# Shaping a minibinder against a DUF2383 protein

The target is a DUF2383 domain-containing protein from Verrucomicrobiota, and the sequence shown may be just one domain of it. Its binding site is a mostly helical surface where small alanines lie among polar and charged side chains.

Target sequence: MKFANEKNISVLNNLIETCKDGAQGYARAAHEAKDPELARVFSDYATQRHQYIAELQQSVRAVGGDPEKHSSIAGSLHRGWINLKSALSSNEPHAVLAECERGEDAAVQNYRTALTEAELDLTTRALIQRQAAGVKEAHDRIKQLRDSVTYAQK

The starting design is a helical minibinder of 90 residues: MMEELLEKAIERAEKRKDEELAAYVYVAKAHYERGDTNQMSQLLSMLYNMLKSEAKSAENSKDEKKKETAKFEFEVIKELYKAFKEEMSQ

Predicted complex (target, then binder):
């Protein structure tokens, strides 16, 4: 019982950090975007990630944790979004979308890894499954935009 | 009025190198410029509650920088949220 709660908290905190990375990345992309359609997409996904953070934090509290004590765990994937600032400086939408896709690919994998944890309670697992589907949809849309005729690399 | 507050908030966050606060305001500005009042309201309400909780939690910290940063972030978002609600009530 005690170890099950600790595992739930660890998984949730890792996803909180994952969602914070995405929220920050999308926020910067929304701010720098010149294309109104991309600015809308980025700002909507940033808000989605804030909603996911709030839900995950509530779940941490529900299982007796404190989401303010830990921001990440060892072994989590934090490789995405690294080159976003450089991509934004290029003023090339394809490059920005490529960095967003890389960040979302890491997020999809982090959610997939979280769902392999056998000791998640049913409520926590259901929440993570729903958020995983939303992150996957965001990933696929970003990838589609990156590869579209409008934004493909020239 | 709201546009000026958003720009001032961004300038203050960037000058302090507060990347998290800057990101919050970037999204708020994007929603506001589109006229997306539902997303703006949802975002500011969530940020208000989150930052209030973080500022309260930070009061128990021995780290003075953490306390000062948490208060600053909450006060900026609180100002934006109040101004937005006043605009919507007109």
């Amino acid at each position: 019982m005690k170890f099950a709660n600790e595992k739930n908290i660890s998984v949730l905190n890792n996803l909180i950090e994952t969602c914070k990375d995405g929220a920050q990345g999308y926020a910067r992309a929304a701010h720098e975007a010149k294309d109104p359609e991309l600015a809308r997409v980025f700002s909507d996904y940033a808000t989605q990630r804030h909603q996911y953070i709030a839900e995950l934090q509530q779940s941490v509290r529900a299982v007796g944790g404190d989401p303010e004590k830990h921001s990440s765990i060892a072994g989590s994937l934090h490789r995405g979004w690294i080159n976003l600032k450089s991509a934004l400086s290029s003023n090339e939408p394809h490059a920005v979308l490529a960095e967003c896709e890389r960040g979302e690919d890491a997020a999809v994998q982090n959610y997939r890894t979280a769902l392999t944890e056998a000791e998640l309670d049913l409520t926590t697992r259901a929440l993570i499954q729903r958020q995983a589907a939303g992150v996957k949809e965001a990933h696929d849309r970003i990838k589609q935009l990156r590869d579209s005729v409008t934004y493909a690399q020239k | 009025m709201m546009e000026e507050l958003l720009e001032k908030a961004i300038e203050r966050a960037e000058k302090r190198k507060d990347e998290e606060l800057a990101a919050y305001v970037y999204v708020a500005k994007a929603h506001y410029e589109r006229g997306d009042t539902n997303q703006m309201s949802q975002l500011l309400s969530m940020l208000y509650n989150m930052l209030k909780s973080e500022a309260k939690s930070a009061e128990n910290s021995k780290d003075e920088k953490k306390k000062e940063t948490a208060k600053f972030e909450f006060e900026v978002i609180k100002e934006l949220y109040k101004a937005f609600k006043e605009e919507m009530s007109q």

Every gain, loss and tie described here is a computed estimate, as is every structure, and none has been measured. Each variant carries one swap in the binder and is compared with the incumbent, the best design up to that point.

## 1. What does Glu54Asn do to the starting design?

Predicted affinity is about unchanged, so the swap is not kept. Glu54, on the binder's third helix, only grazes the target's Gln57 and Glu68, whereas asparagine hydrogen-bonds to target Arg61. Other contacts appear too, including a salt bridge from binder Glu20 to target Lys20, yet they bring no net gain.

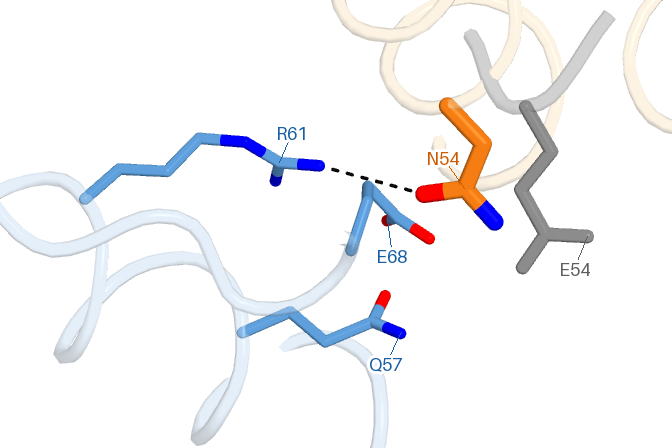
Glu54Asn near target Gln57, Arg61 and Glu68, with the old side chain in gray, the new one in orange and target residues in blue. The close-ups each come from a single predicted structure, whose polar contacts are dashed; the text goes by what most predictions agree on, which may be fewer bonds.

## 2. How does Ala30Ile fare?

It is predicted to destabilize the complex severely. The binder's Ala30, on its second helix, lightly touches the target's Ala30 and Ser43. Isoleucine presses against Ser43, but the pose shifts. Although some new contacts form, binder Tyr26 leaves target Ala27 and Arg28, and binder Val27 leaves target Ala46. The branched side chain probably needs more room than the original fit allows.

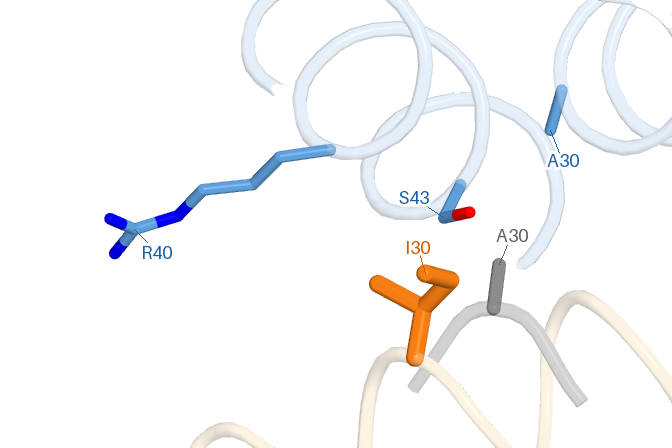
Ala30Ile beside target Ala30, Arg40 and Ser43.

## 3. What happens with Val27Tyr?

This variant is far inferior by the score. Val27, on the binder's second helix, nestles against the target's Ala27, Ser43 and Ala46. With tyrosine, no reliable binding arrangement emerges. A likely reason is that these small residues let the helices approach closely, leaving no space for an aromatic ring.

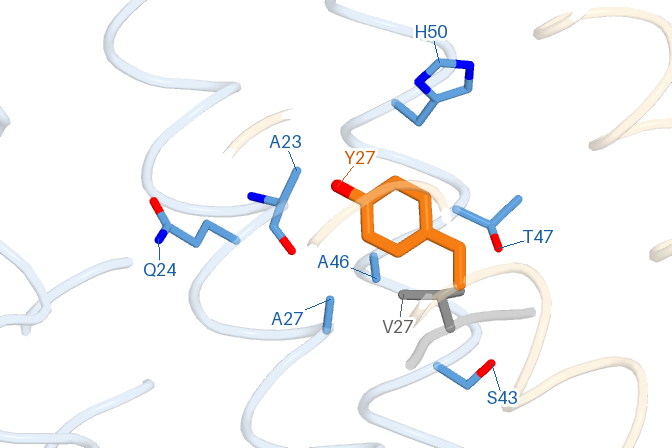
Val27Tyr among target residues including Ala27, Ser43, Ala46 and Thr47.

## 4. Does Lys62Glu make a difference?

The swap is predicted to be tolerated, with no real benefit, and the incumbent stays. Position 62 lies in a binder loop, and neither residue holds a lasting contact with the target. That probably explains why reversing the charge matters so little.

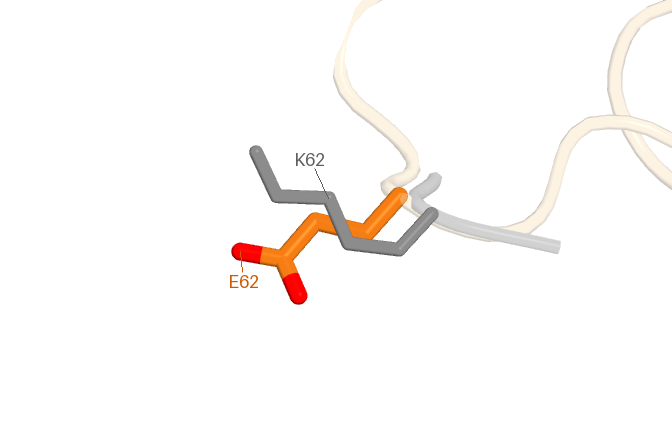
Lys62Glu, with no target residue near enough to be drawn.

## 5. What about Val27Ala?

Predicted affinity decreases sharply, and the binder cannot be placed with confidence. Alanine lacks the methyl branches with which valine meets the target's Ala27, Ser43 and Ala46. Taken with the tyrosine result, this suggests a spot that must be filled but not overfilled.

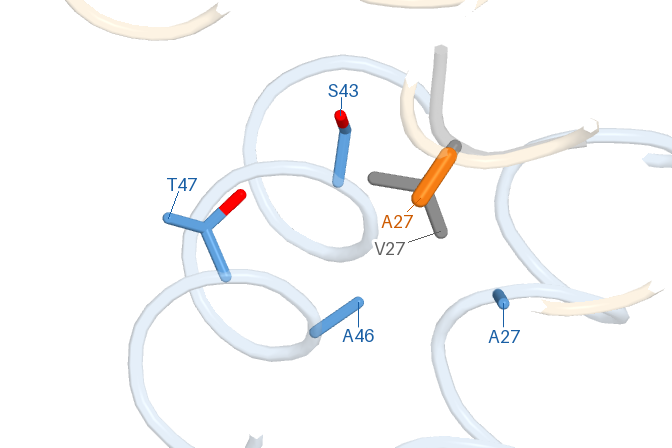
Val27Ala facing target Ala27, Ser43, Ala46 and Thr47.

## 6. How does Glu20Asp compare?

It is superior by the score and becomes the incumbent. Glu20, on the binder's second helix, merely brushes target Gln24, while aspartate hydrogen-bonds to it. The shorter side chain keeps the charge and may hold its carboxylate in a better position. On the third helix, binder Leu43 also gains contact with target Thr47, and binder Met50 with target Ala54 and Gln57.

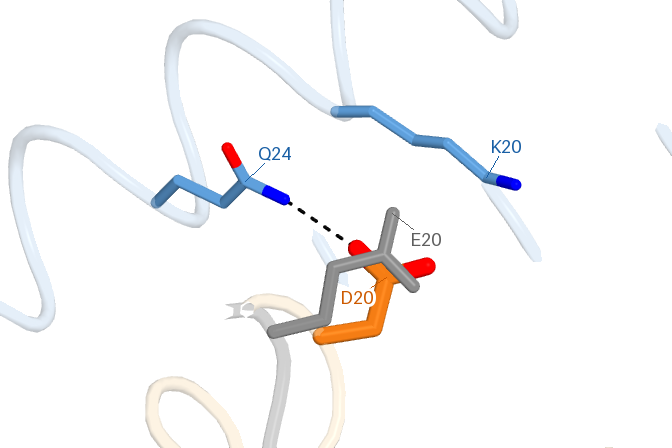
Glu20Asp next to target Lys20 and Gln24.

## 7. What follows from Tyr26Val?

The swap is predicted to be highly damaging. In the incumbent, Tyr26 on the binder's second helix lies against the target's Ala27 and His31. The valine variant yields no dependable pose, plausibly because a short, branched side chain cannot cover the surface that the broad ring does.

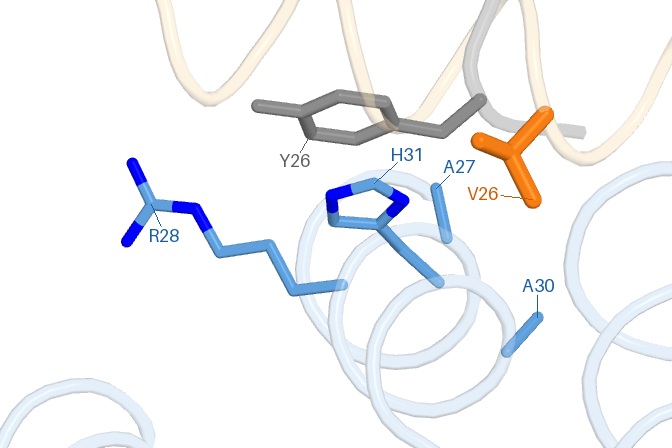
Tyr26Val by target Ala27, Arg28, Ala30 and His31.

## 8. What is the effect of Glu19Val?

Predicted affinity decreases. At this position on the binder's second helix, both residues only skim target Gln24, so the local contacts do not explain the drop. Farther away, binder Met50 loses target Ala54 and binder Lys66 loses target Glu68. Valine favors helices less than glutamate does, which might contribute.

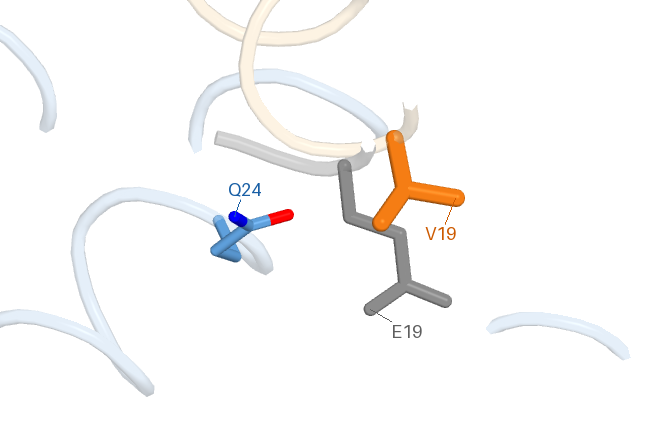
Glu19Val near target Gln24.

## 9. Where does His31Asn leave the design?

It is about level by the score and is not carried forward. The binder's His31, on the second helix, rests on target Ser43 and hydrogen-bonds to that residue's backbone and to target Thr47. Asparagine retains a hydrogen bond to Ser43 but gives up Thr47.

Elsewhere, binder Asp20 gains a salt bridge to target Lys20, while binder Val27 loses target Ala46 and binder Arg34 loses its bond to Ser43. These changes may roughly cancel.

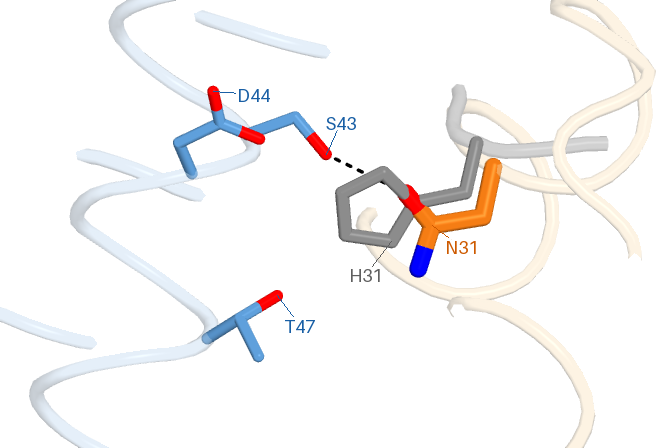
His31Asn alongside target Ser43, Asp44 and Thr47.

## 10. How does Lys29Gln turn out?

The variant is inferior by the score. Lysine and glutamine at this second-helix position both make only glancing contact with the target's His31. Binder Lys66 even gains a salt bridge to target Glu68, so the contacts offer no clear reason for the decline.

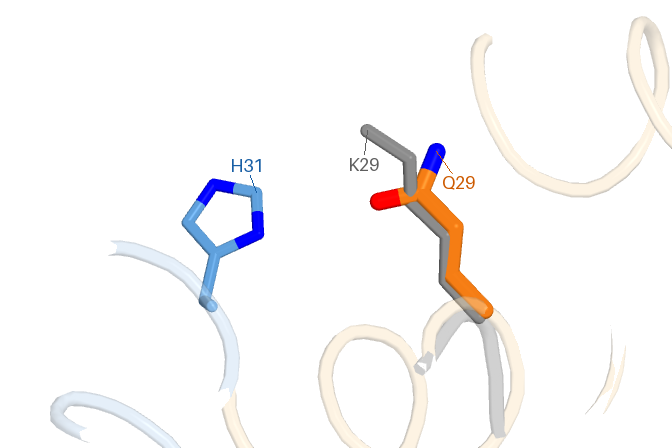
Lys29Gln close to target His31.

## 11. What does Met46Tyr bring?

It is predicted to destabilize the complex strongly. Met46, on the binder's third helix, lies across the target's His50, Gln51 and Ala54. Tyrosine keeps Gln51 and Ala54 but loses His50. Nearby, binder Leu43 parts from target Thr47, and binder Met50 from target Ala54 and Gln57. The rigid ring may disturb the seating of this helix where flexible methionine could adapt.

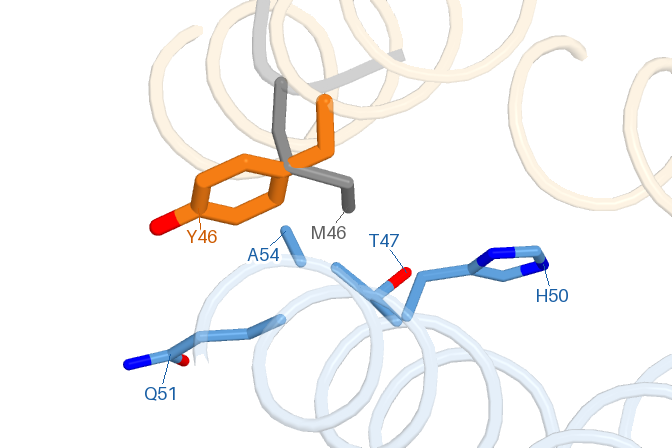
Met46Tyr opposite target Thr47, His50, Gln51 and Ala54.

## 12. And Met46Leu?

This swap is predicted to be advantageous, and it joins Asp20 in the incumbent. Leucine stays against the target's His50 and Gln51, though it no longer reaches Ala54. Binder Leu47 now meets His50 as well, and binder Gln42 meets target Thr47. Binder Met50 loses target Ala54, and binder Lys66 loses target Glu68. A compact, helix-friendly aliphatic side chain seems to allow a closer fit around His50, outweighing those losses.

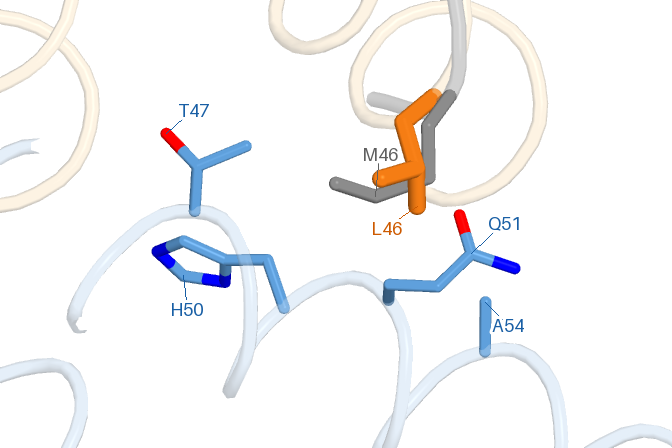
Met46Leu opposite target Thr47, His50, Gln51 and Ala54.

## 13. What comes of Ala23Lys?

A large decrease in predicted affinity follows. The binder's Ala23, on the second helix, sits directly against target Gln24, and with lysine no trustworthy pose is found. The long side chain probably crowds this close approach, and its positive charge may sit poorly near target Arg28.

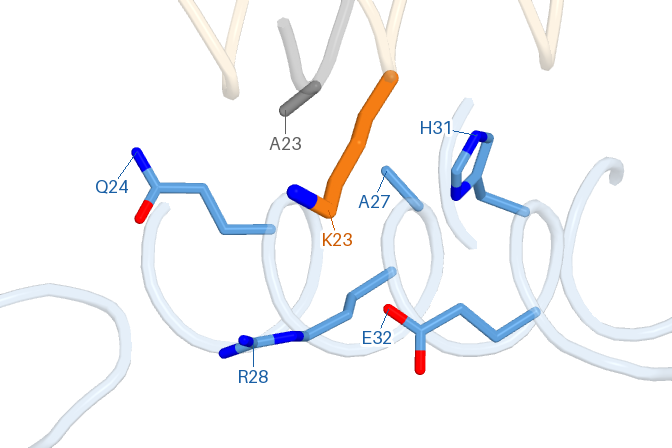
Ala23Lys near target residues including Gln24, Ala27 and Arg28.

## 14. How does His31Gln perform?

It is much inferior to the incumbent by the score. Glutamine preserves histidine's hydrogen bond to target Thr47 but no longer rests on target Ser43, and binder Gln42 and Leu43 both lose touch with Thr47. Asparagine, tested on an earlier incumbent, kept a link to Ser43 and was tolerated. Contact with Ser43 may therefore matter more here than the bond to Thr47.

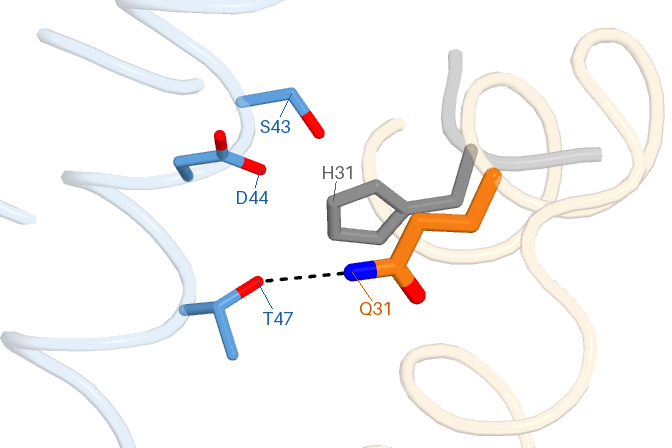
His31Gln alongside target Ser43, Asp44 and Thr47.

## 15. What does Glu54Asn do alongside Asp20 and Leu46?

Predicted affinity increases, and this variant becomes the incumbent. In this background, binder Glu54 hydrogen-bonds to target Gln57 but also lies near the negatively charged target Glu68. Neutral asparagine removes that like-charge pairing and bonds to target Arg61 instead.

Binder Asp20 gains a salt bridge to target Lys20, and binder Met50 regains target Ala54. Binder Gln42 and Leu43 lose contact with target Thr47 and His50, respectively. The same swap was neutral in the starting design, perhaps because Glu54 scarcely met Glu68 there and had less repulsion to relieve.

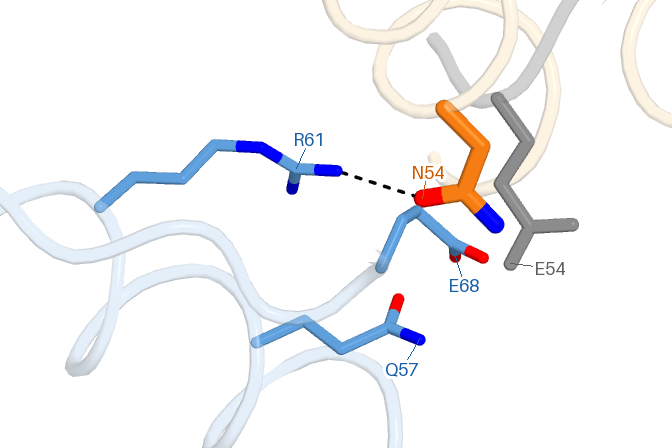
Glu54Asn near target Gln57, Arg61 and Glu68.

## 16. Does Lys66Arg change anything?

Predicted affinity holds roughly steady, so lysine remains. Lys66, on the binder's fourth helix, leans on target Glu68. Arginine does the same and adds a salt bridge to target Asp66. Exposed salt bridges often contribute little because water competes for the charges, which may be the case here.

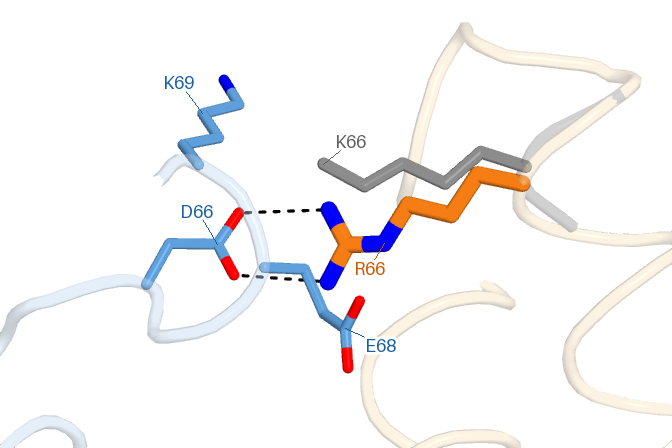
Lys66Arg with target Asp66, Glu68 and Lys69.

## 17. What is the result of Lys29Asp?

It is predicted to be tolerated, without displacing the incumbent. Binder Lys29 now rests against the target's His31, which aspartate only just reaches. Neither that contact nor the positive charge appears essential. Why glutamine fared worse in an earlier background remains unexplained.

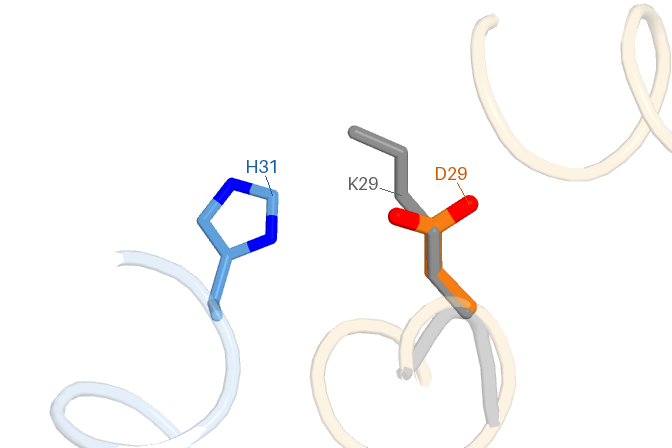
Lys29Asp close to target His31.

## 18. How does Asp20Phe fare?

The swap is predicted to be severely damaging, and no convincing pose results. In the incumbent, binder Asp20 lies against target Lys20, forms a salt bridge with it and hydrogen-bonds to target Gln24. Phenylalanine can make neither polar interaction, and its bulk probably fits badly there.

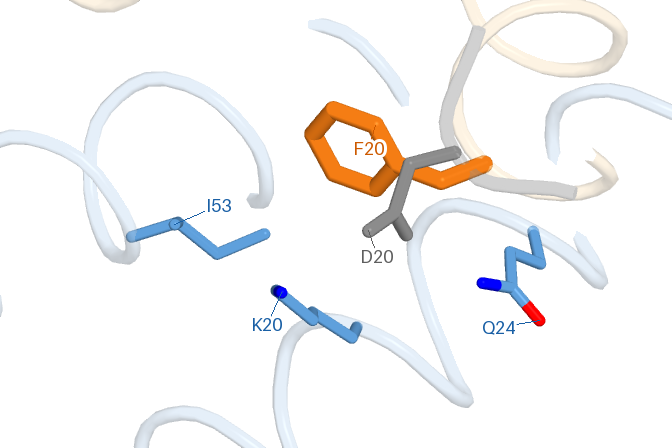
Asp20Phe laid onto the earlier design's pose, near target Lys20, Gln24 and Ile53.

## What does this target want from a binder?

The best design comes from variant 15 and combines Glu20Asp, Met46Leu and Glu54Asn. It is far superior to the start by the score, and its interface is predicted with confidence.

Final sequence: MMEELLEKAIERAEKRKDEDLAAYVYVAKAHYERGDTNQMSQLLSLLYNMLKSNAKSAENSKDEKKKETAKFEFEVIKELYKAFKEEMSQ

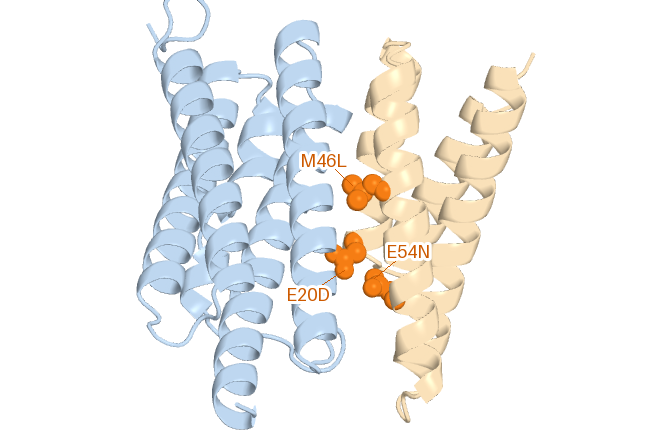
The whole final complex, with the target in pale blue, the binder in pale orange and the side chains that differ from the start as orange spheres.

On the binder's second helix, the predictions favor a close fit. They prefer alanine at positions 23 and 30, valine at 27 against the target's Ala27, Ser43 and Ala46, and tyrosine at 26 across the target's Ala27, Arg28 and His31. Position 20 does best with a short acidic side chain facing target Lys20 and Gln24. Position 31 accepts histidine or asparagine, both of which engage target Ser43.

On the third helix, the predictions favor leucine at 46 against target His50 and Gln51, with binder Leu43, Leu47 and Met50 extending the nonpolar contact. Once Asp20 and Leu46 are present, neutral asparagine suits position 54, between target Arg61 and Glu68. There is more freedom at position 62, and either lysine or arginine serves at 66.

The predictions argue against added bulk at binder positions 23, 27 and 30, against shrinking 26 or 27, and against aromatic rings at 20 or 46. Valine at 19 and glutamine at 29 or 31 are also disfavored. An extra hydrogen bond or salt bridge is no guarantee of a predicted gain, so each swap is best judged within the whole design that carries it.